Mutating a minibinder against a Roseovarius tail assembly chaperone

The starting design was a 66-residue minibinder that laid its strands and a C-terminal loop against the tail assembly chaperone of a Roseovarius species.

Target sequence: MDFDTITANVADQEKGQWFDLLDPVHGEPTGIRFNVAGPDSATQRKAELRLADELAEIADIDGRVTAEQREKARIAALAACVLDWEIEQDGAAIPFNTANVIRVLRAAKWIETQVDGFASHRRPLA

Starting binder: MARKLTEEERERVERAFAELGKPPIKGAYAQNEDFAQLLDSDGNFWIFDFESDEPYEMPPYFLRPV

In silico complex, binder last:
């Protein structure tokens, strides 16, 4: 395998990959779309490092965090891997920003599950 | 944009799930040329890799400690 194949794949992961969010009842496209950085992207690496730092910062004297604290930190890290989206409320685009991405990921488990699954899936090398 | 599976792709998915004893699929869309995203009849989401014909249940946890 040529090294340029590796660097091209990483660059593609950094640009992200669009997917269509499927509804949890019929598995049909909802019209909502996310662009998510891949597992080998600098974006995910940075999110991973920031998550580790945040957990260390909020830990108690014994080095422990609550399940709620860990979930909140994990969702924020996942939100950092969302690069763009197409989502509407009342016929208008929801502005793309960190607070709104977190709000959407927390809105329903089936949204979080699909974004998480897509963010975690390693694409084949060409 | 997600697209419906071809008949051949659907047969591959159904065969893989039957061989593994997994619930029947009730929703399936190709998200790109590399994989499909599936919903089974129990409400679980999956990724189906077109290269290997292997299904992977979507993980519930991003950046989990090992």
């Amino acid at each position: 395998m040529d090294f340029d194949t590796i660097t091209a794949n990483v660059a593609d992961q950094e640009k992200g990959q669009w997917f269509d969010l499927l509804d949890p009842v019929h598995g049909e496209p909802t019209g909502i779309r996310f662009n998510v950085a891949g597992p080998d992207s600098a974006t995910q690496r940075k999110a991973e490092l920031r998550l580790a730092d945040e957990l260390a910062e909020i830990a108690d004297i014994d080095g422990r965090v609550t399940a709620e604290q860990r979930e909140k930190a994990r969702i924020a890290a996942l939100a950092a891997c969302v690069l763009d989206w197409e989502i509407e409320q009342d016929g208008a685009a929801i502005p793309f920003n960190t607070a709104n991405v977190i709000r959407v990921l927390r809105a329903a488990k089936w949204i979080e599950t699909q974004v998480d699954g897509f963010a975690s899936h390693r694409r084949p090398l060409a | 944009m997600a697209r419906k599976l071809t008949e051949e792709e659907r047969e591959r998915v159904e065969r893989a799930f039957a061989e593994l004893g997994k619930p029947p699929i009730k929703g399936a869309y190709a998200q790109n040329e590399d994989f499909a995203q599936l919903l089974d009849s129990d409400g679980n989401f999956w990724i189906f890799d077109f290269e290997s014909d292997e299904p992977y249940e979507m993980p519930p946890y991003f950046l989990r400690p090992v």

The binder's first three strands covered a target strand and loop running from Phe19 to Pro29, along with Gln114, Phe118 and His121. Its C-terminal loop reached the target's helices, where binder Phe62 sat among Ala77, Leu78, Cys81 and Ala119. All structures and outcomes here were computed, with binding judged from modelled interfaces and never measured. Each candidate was compared with the template, meaning the best design up to that point.

1. Q37W made the modelled interaction much weaker. In the binder's second strand, Gln37 had packed on target Leu22 and hydrogen-bonded to Gln114. Tryptophan kept both contacts and added target Phe19 and Phe118, so lost contacts could not explain the result. The bulky indole may have been hard to accommodate.

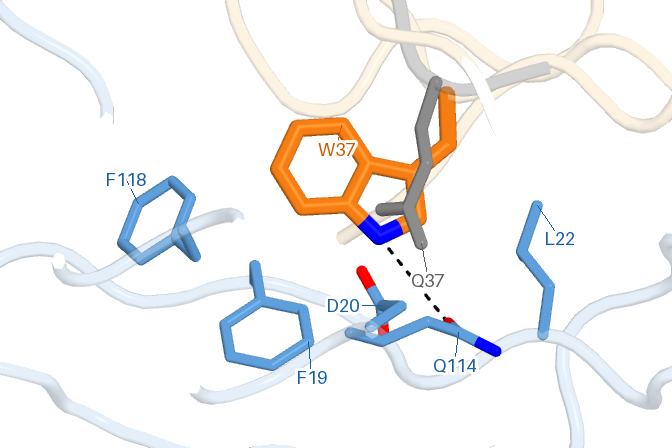
Q37W, with the old side chain in gray, the new one in orange, and target Phe19, Leu22, Gln114 and Phe118 in blue. Dashes in these pictures mark polar contacts in a single prediction; some don't hold up in repeat predictions, and the text doesn't count them.

2. Y29R left predicted affinity about the same. Tyr29, in the first strand, had hydrogen-bonded to target Glu28 and packed on Glu28 and Pro29. Arginine lay against Leu22 and Pro29 instead, forming no salt bridge with the nearby acid. Extra packing elsewhere on target Gln17 and Phe118 may have offset the lost bond.

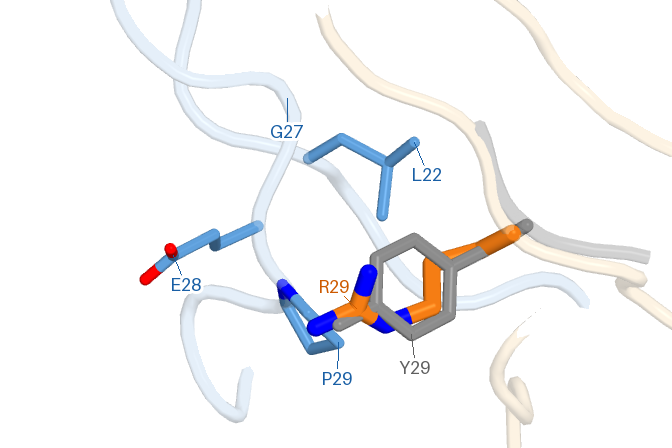
Y29R beside target Leu22, Gly27, Glu28 and Pro29.

3. Q37I, Y61M and L63Y together scored level with the template. Ile37 gave up the hydrogen bond to target Gln114 and packed on Phe19 and Leu22. In the C-terminal loop, Met61 exchanged a backbone bond to target Asp116 for contact with Lys109, while Tyr63 lost leucine's hold on Glu48 and Leu51. Gains and losses may have cancelled.

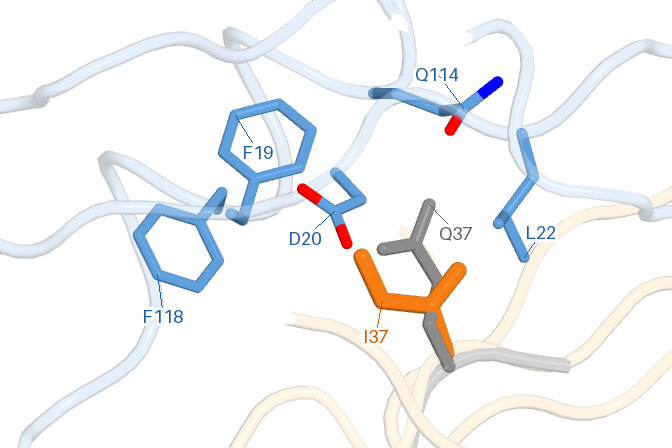
Q37I among target Phe19, Leu22, Gln114 and Phe118.

4. With Y29H, predicted affinity was lower. Histidine still packed on target Glu28 and Pro29, but its hydrogen bond went to the Gly27 backbone instead of Glu28. Arginine had lost the Glu28 bond without penalty, so that alone was an unlikely cause. Perhaps the smaller side chain covered this loop less well.

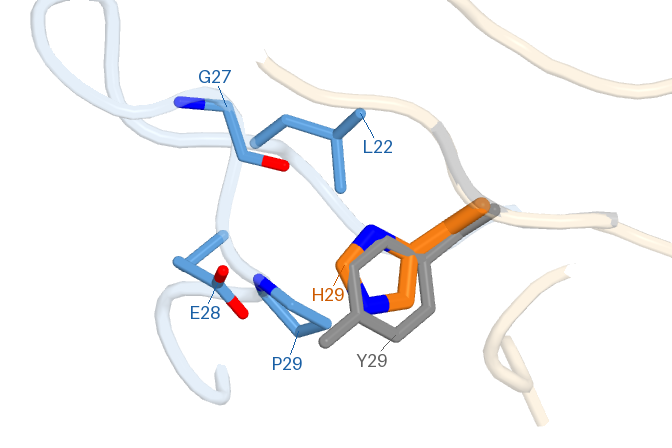
Y29H against target Gly27, Glu28 and Pro29.

5. M1R, F35Y and L63M came out ahead in the prediction and became the template. At the N-terminus, Arg1 added a salt bridge to target Glu86, although it stayed beside the like-charged Arg33. In the second strand, Tyr35 kept phenylalanine's packing on target Phe118, reached His121 and hydrogen-bonded to Gln17, something its hydroxyl could allow. The flexible Met63 added target Ala47 to the Glu48 and Leu51 contacts. Any of the three could have contributed.

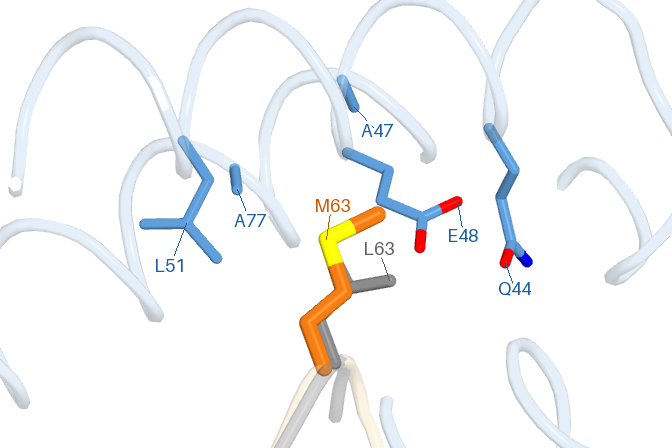
L63M beside target Ala47, Glu48 and Leu51.

6. Y61N made no real difference to the modelled interaction. Asparagine lost the ring's packing on target Ser120 but preserved the bond from the binder backbone to Asp116. A main-chain bond needs no particular side chain, which probably explained the tolerance.

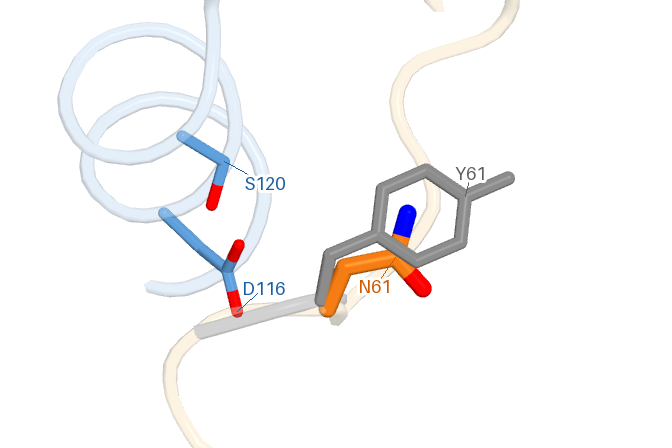
Y61N near target Asp116 and Ser120.

7. L39T scored far below the template. From the second strand, Leu39 had packed along target Pro24, Val25, His26 and Gly27, whereas threonine reached only Gly27. Binder Phe45 also lost contact with target Leu22. The shorter, more polar side chain apparently could not fill the space against this loop.

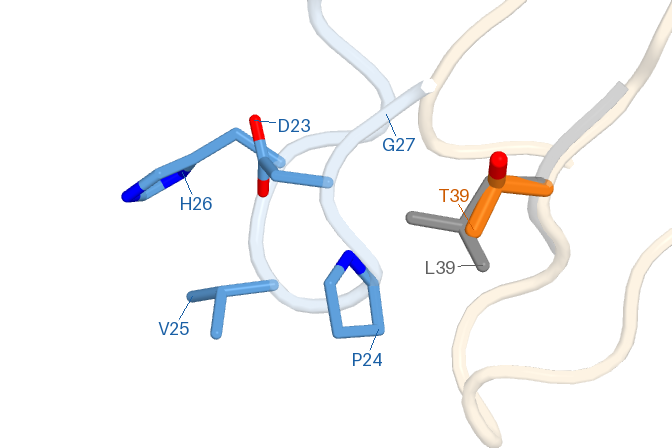
L39T against the target loop from Asp23 to Gly27.

8. P60G strengthened the modelled interaction and was carried forward. Pro60, in the C-terminal loop, had only grazed target Arg74 and Asp116. Glycine, which has the amide hydrogen and flexibility that proline lacks, made a backbone hydrogen bond to Asp116. Binder Tyr61 gained contacts with target Glu48 and Ser120, while Met63 slipped off Glu48 and Leu51. The freer loop may have settled more comfortably overall.

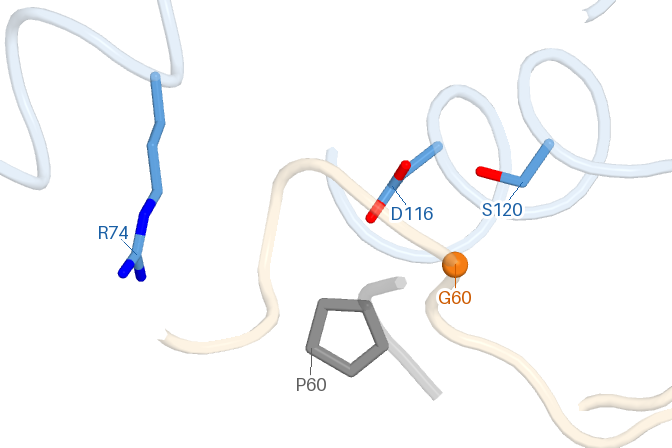
P60G near target Arg74, Asp116 and Ser120.

9. Predicted affinity was essentially unchanged by D34F. The binder's loop residue Asp34 had touched target Pro124, and phenylalanine extended that contact to Arg123. Added hydrophobic surface at this probably peripheral spot seemed to count for little, and aspartate stayed.

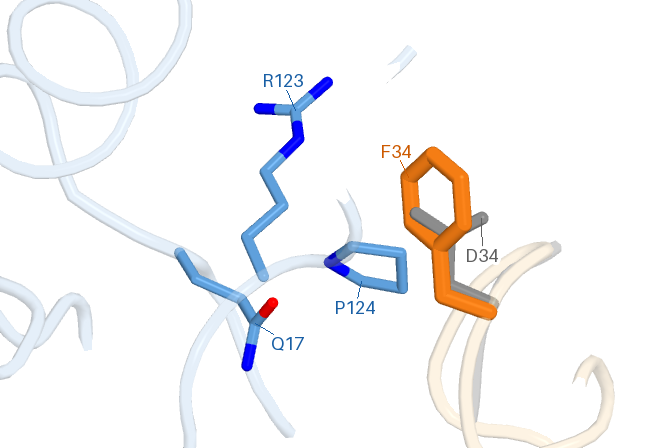
D34F beside target Arg123 and Pro124.

10. P59N scored above the template and replaced it. Proline had packed on target Thr113 and Asp116, but asparagine made no lasting contact, and the backbone bonds from binder Gly60 to target Asp116 and from Tyr61 to Ser120 disappeared. Meanwhile, binder Phe62 gained target Ala119, and Met63 gained Ala47 and Glu48. Removing a second proline plausibly let these hydrophobic side chains seat better, suggesting that loop freedom mattered more than the Gly60 bond.

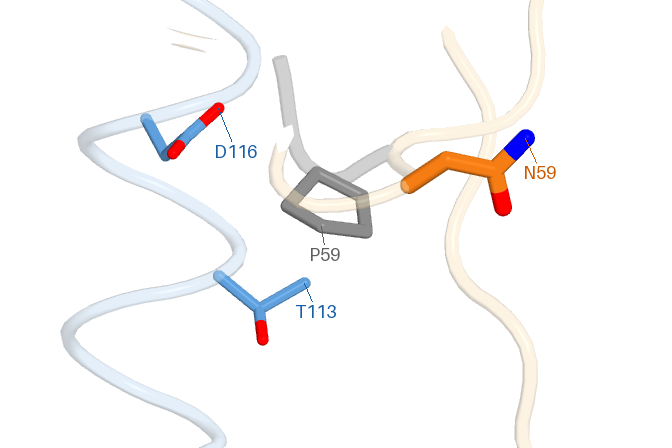
P59N near target Thr113 and Asp116.

11. I47F came out behind in the prediction. Ile47, in the third strand, had rested on target Phe118 and His121, and phenylalanine kept both while adding Gly117. Elsewhere, binder Tyr29 lost its bond to target Glu28, and Phe62 traded Ala119 for Gln44 and Glu48. The larger ring may have nudged the rest of the interface out of place.

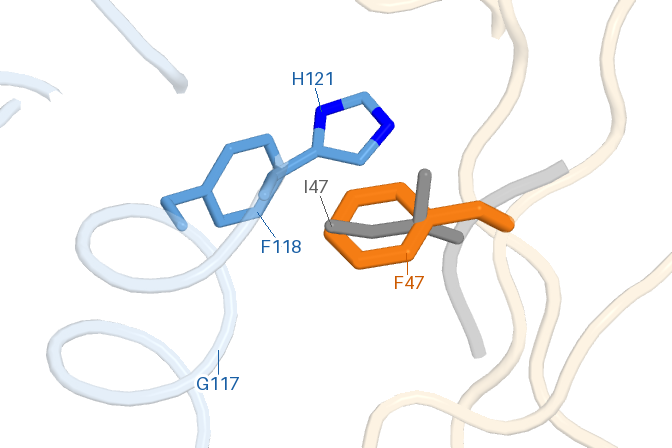
I47F against target Gly117, Phe118 and His121.

12. The modelled interaction got weaker with M63V. Methionine had stretched along target Gln44, Ala47, Glu48 and Leu51, while valine merely brushed Arg74, and binder Phe62 lost target Ala119 too. A short, branched side chain seemed unable to reach this helix, though the earlier Tyr63 candidate had left it without a net cost, alongside other mutations.

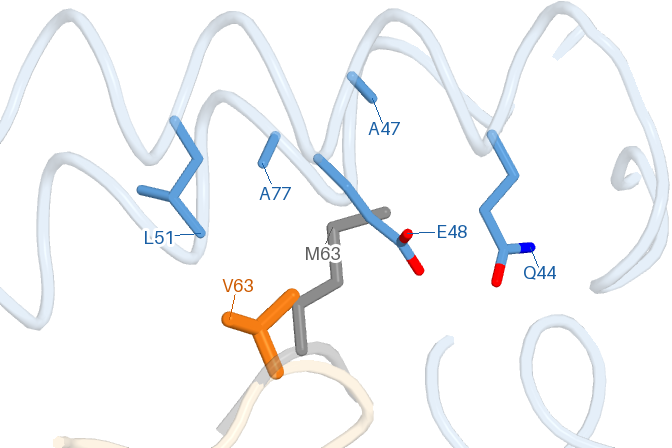
M63V beside target Gln44, Ala47, Glu48 and Leu51.

13. Y56H, Y61E and R64W finished even with the template in the prediction. His56, in the fourth strand, lost tyrosine's contact with target His121, and Trp64 lost arginine's contact with target Arg74. Glu61 kept the backbone bond to Asp116. New hydrogen bonds, from binder Asp49 to target His121 and from the loop backbone to Arg74, may have compensated.

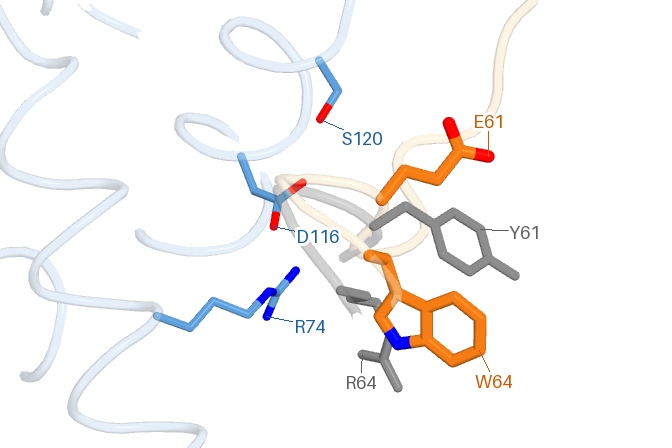
Y61E and R64W near target Arg74, Asp116 and Ser120.

14. Q37I, this time alone, neither raised nor lowered predicted affinity appreciably. Isoleucine again packed on target Phe19 and Leu22, giving up the Gln114 hydrogen bond and the Phe118 contact. Compact hydrophobic packing appeared to be a fair exchange for glutamine's polar bond, and the template kept Gln37.

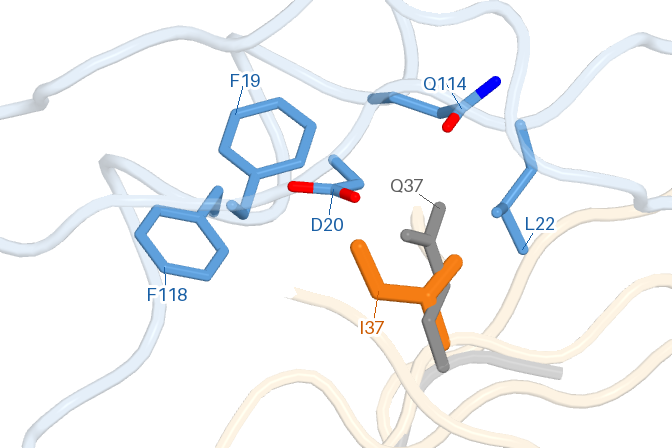
Q37I among target Phe19, Asp20, Leu22, Gln114 and Phe118.

15. Q37L, M58A and Y61R gave much lower predicted affinity. The binder shifted on the target, and Leu37 left Leu22, Gln114 and Phe118 for Phe19 and Asp20. In the loop, Ala58 kept only Gly117 of methionine's contacts with target Gln114, Gly117 and Phe118. Arg61 gained a salt bridge to target Glu48 and a hydrogen bond to Gln44. Those bonds evidently did not make up for the disruption, which could not be pinned on one mutation.

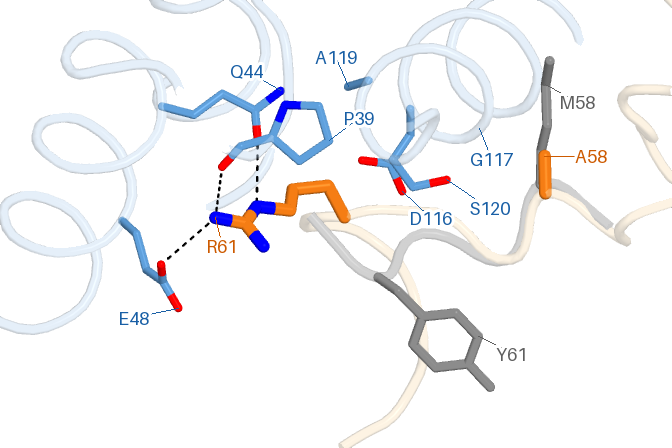
Y61R and M58A, with the old binder laid onto the new pose, near target Gln44, Glu48, Asp116 and Gly117.

16. Q31Y, M58Y and F62M fell far behind in the prediction. In the first strand, Gln31 had packed on target Phe19 and Asp20 and bonded to the Asp20 backbone, but tyrosine moved to Gln17 and Phe118. Tyr58 exchanged target Gln114 and Phe118 for Thr113. Met62 left the pocket around target Ala77, Leu78 and Cys81, touching Gln44 and Ser120 instead. Emptying that pocket was a plausible cause, though all three positions had lost contacts.

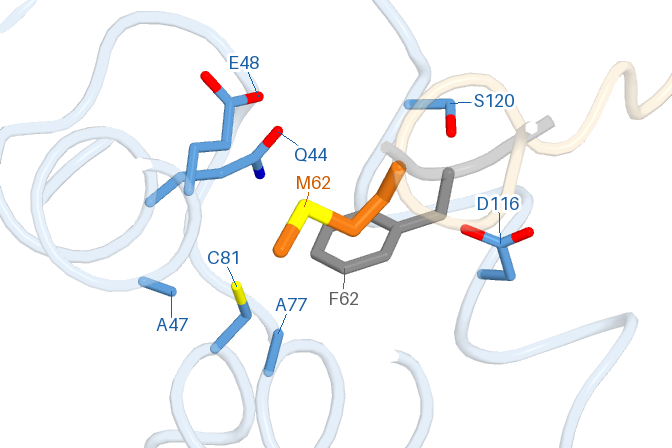
F62M near target Gln44, Ala77, Cys81, Asp116 and Ser120.

17. Y56L weakened the modelled interaction. Tyrosine had packed on target His121, and leucine found no stable partner. An aromatic ring probably suited that histidine. His56 had lost the same contact with no net penalty, but in a candidate where binder Asp49 picked up His121.

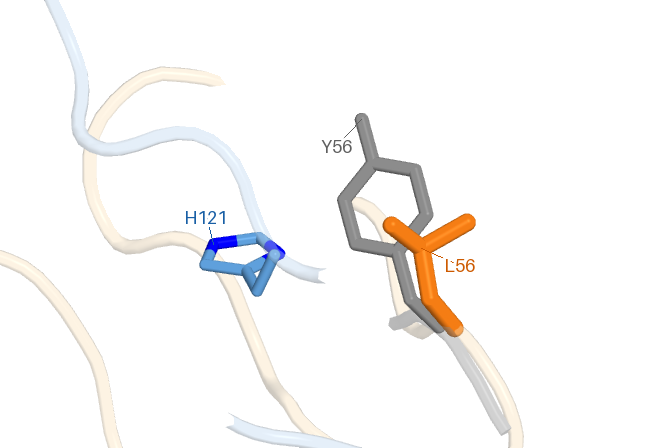
Y56L beside target His121.

18. K26Q, E51D and F62I scored below the template. Gln26, in the first strand, kept lysine's hydrogen bond to the target Val25 backbone, and Asp51, in a loop, skimmed target Pro124 as glutamate had. Ile62 held on to target Asp116 but lost Ala77, Leu78, Cys81 and Ala119, and binder Tyr29 lost its Glu28 bond. The missing ring was the likeliest cause, though it was not tested alone.

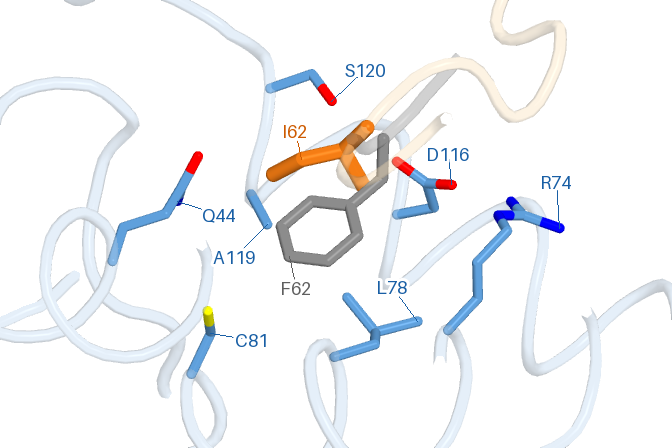
F62I near target Leu78, Cys81, Asp116 and Ala119.

The best design overall was candidate 10, carrying M1R, F35Y, P59N, P60G and L63M. Its modelled interface was confident, and its predicted affinity was much higher than that of the starting design.

Final binder: RARKLTEEERERVERAFAELGKPPIKGAYAQNEDYAQLLDSDGNFWIFDFESDEPYEMNGYFMRPV

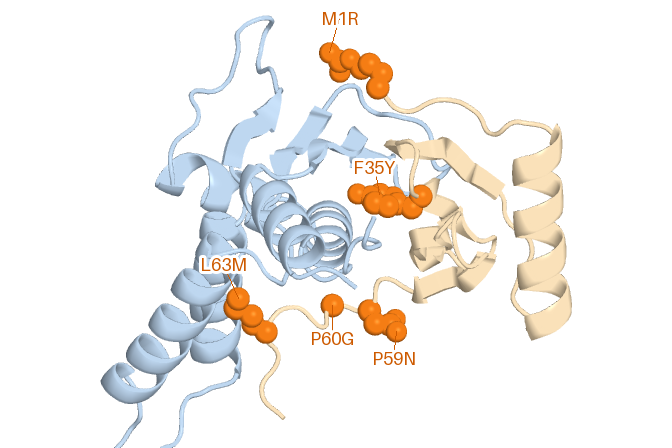
The final complex, with the target in pale blue, the binder in pale orange and the mutated side chains as orange spheres.

For this target, the predictions favored hydrophobic side chains sized to their sites: binder Leu39 along the target loop from Pro24 to Gly27, Ile47 on Phe118 and His121, Tyr56 on His121, and Met63 along the helix from Gln44 to Leu51. They also appeared to favor Phe62 in the pocket by target Ala77, Leu78 and Cys81, with Gln31 on Asp20 and Met58 on Gln114 and Phe118, although these were only changed in combinations. Arg1 and Tyr35 added polar contacts with target Glu86 and Gln17 as part of a shared gain.

The clearest individual gains came from replacing the binder's prolines at 59 and 60 with asparagine and glycine. Positions 34 and 61 tolerated the single mutations tried, position 37 accepted glutamine or isoleucine, and position 29 accepted tyrosine or arginine. The predictions argued against histidine at 29, leucine at 56, shorter side chains at 39 or 63, and large rings at 37 or 47, even when those rings touched more of the target.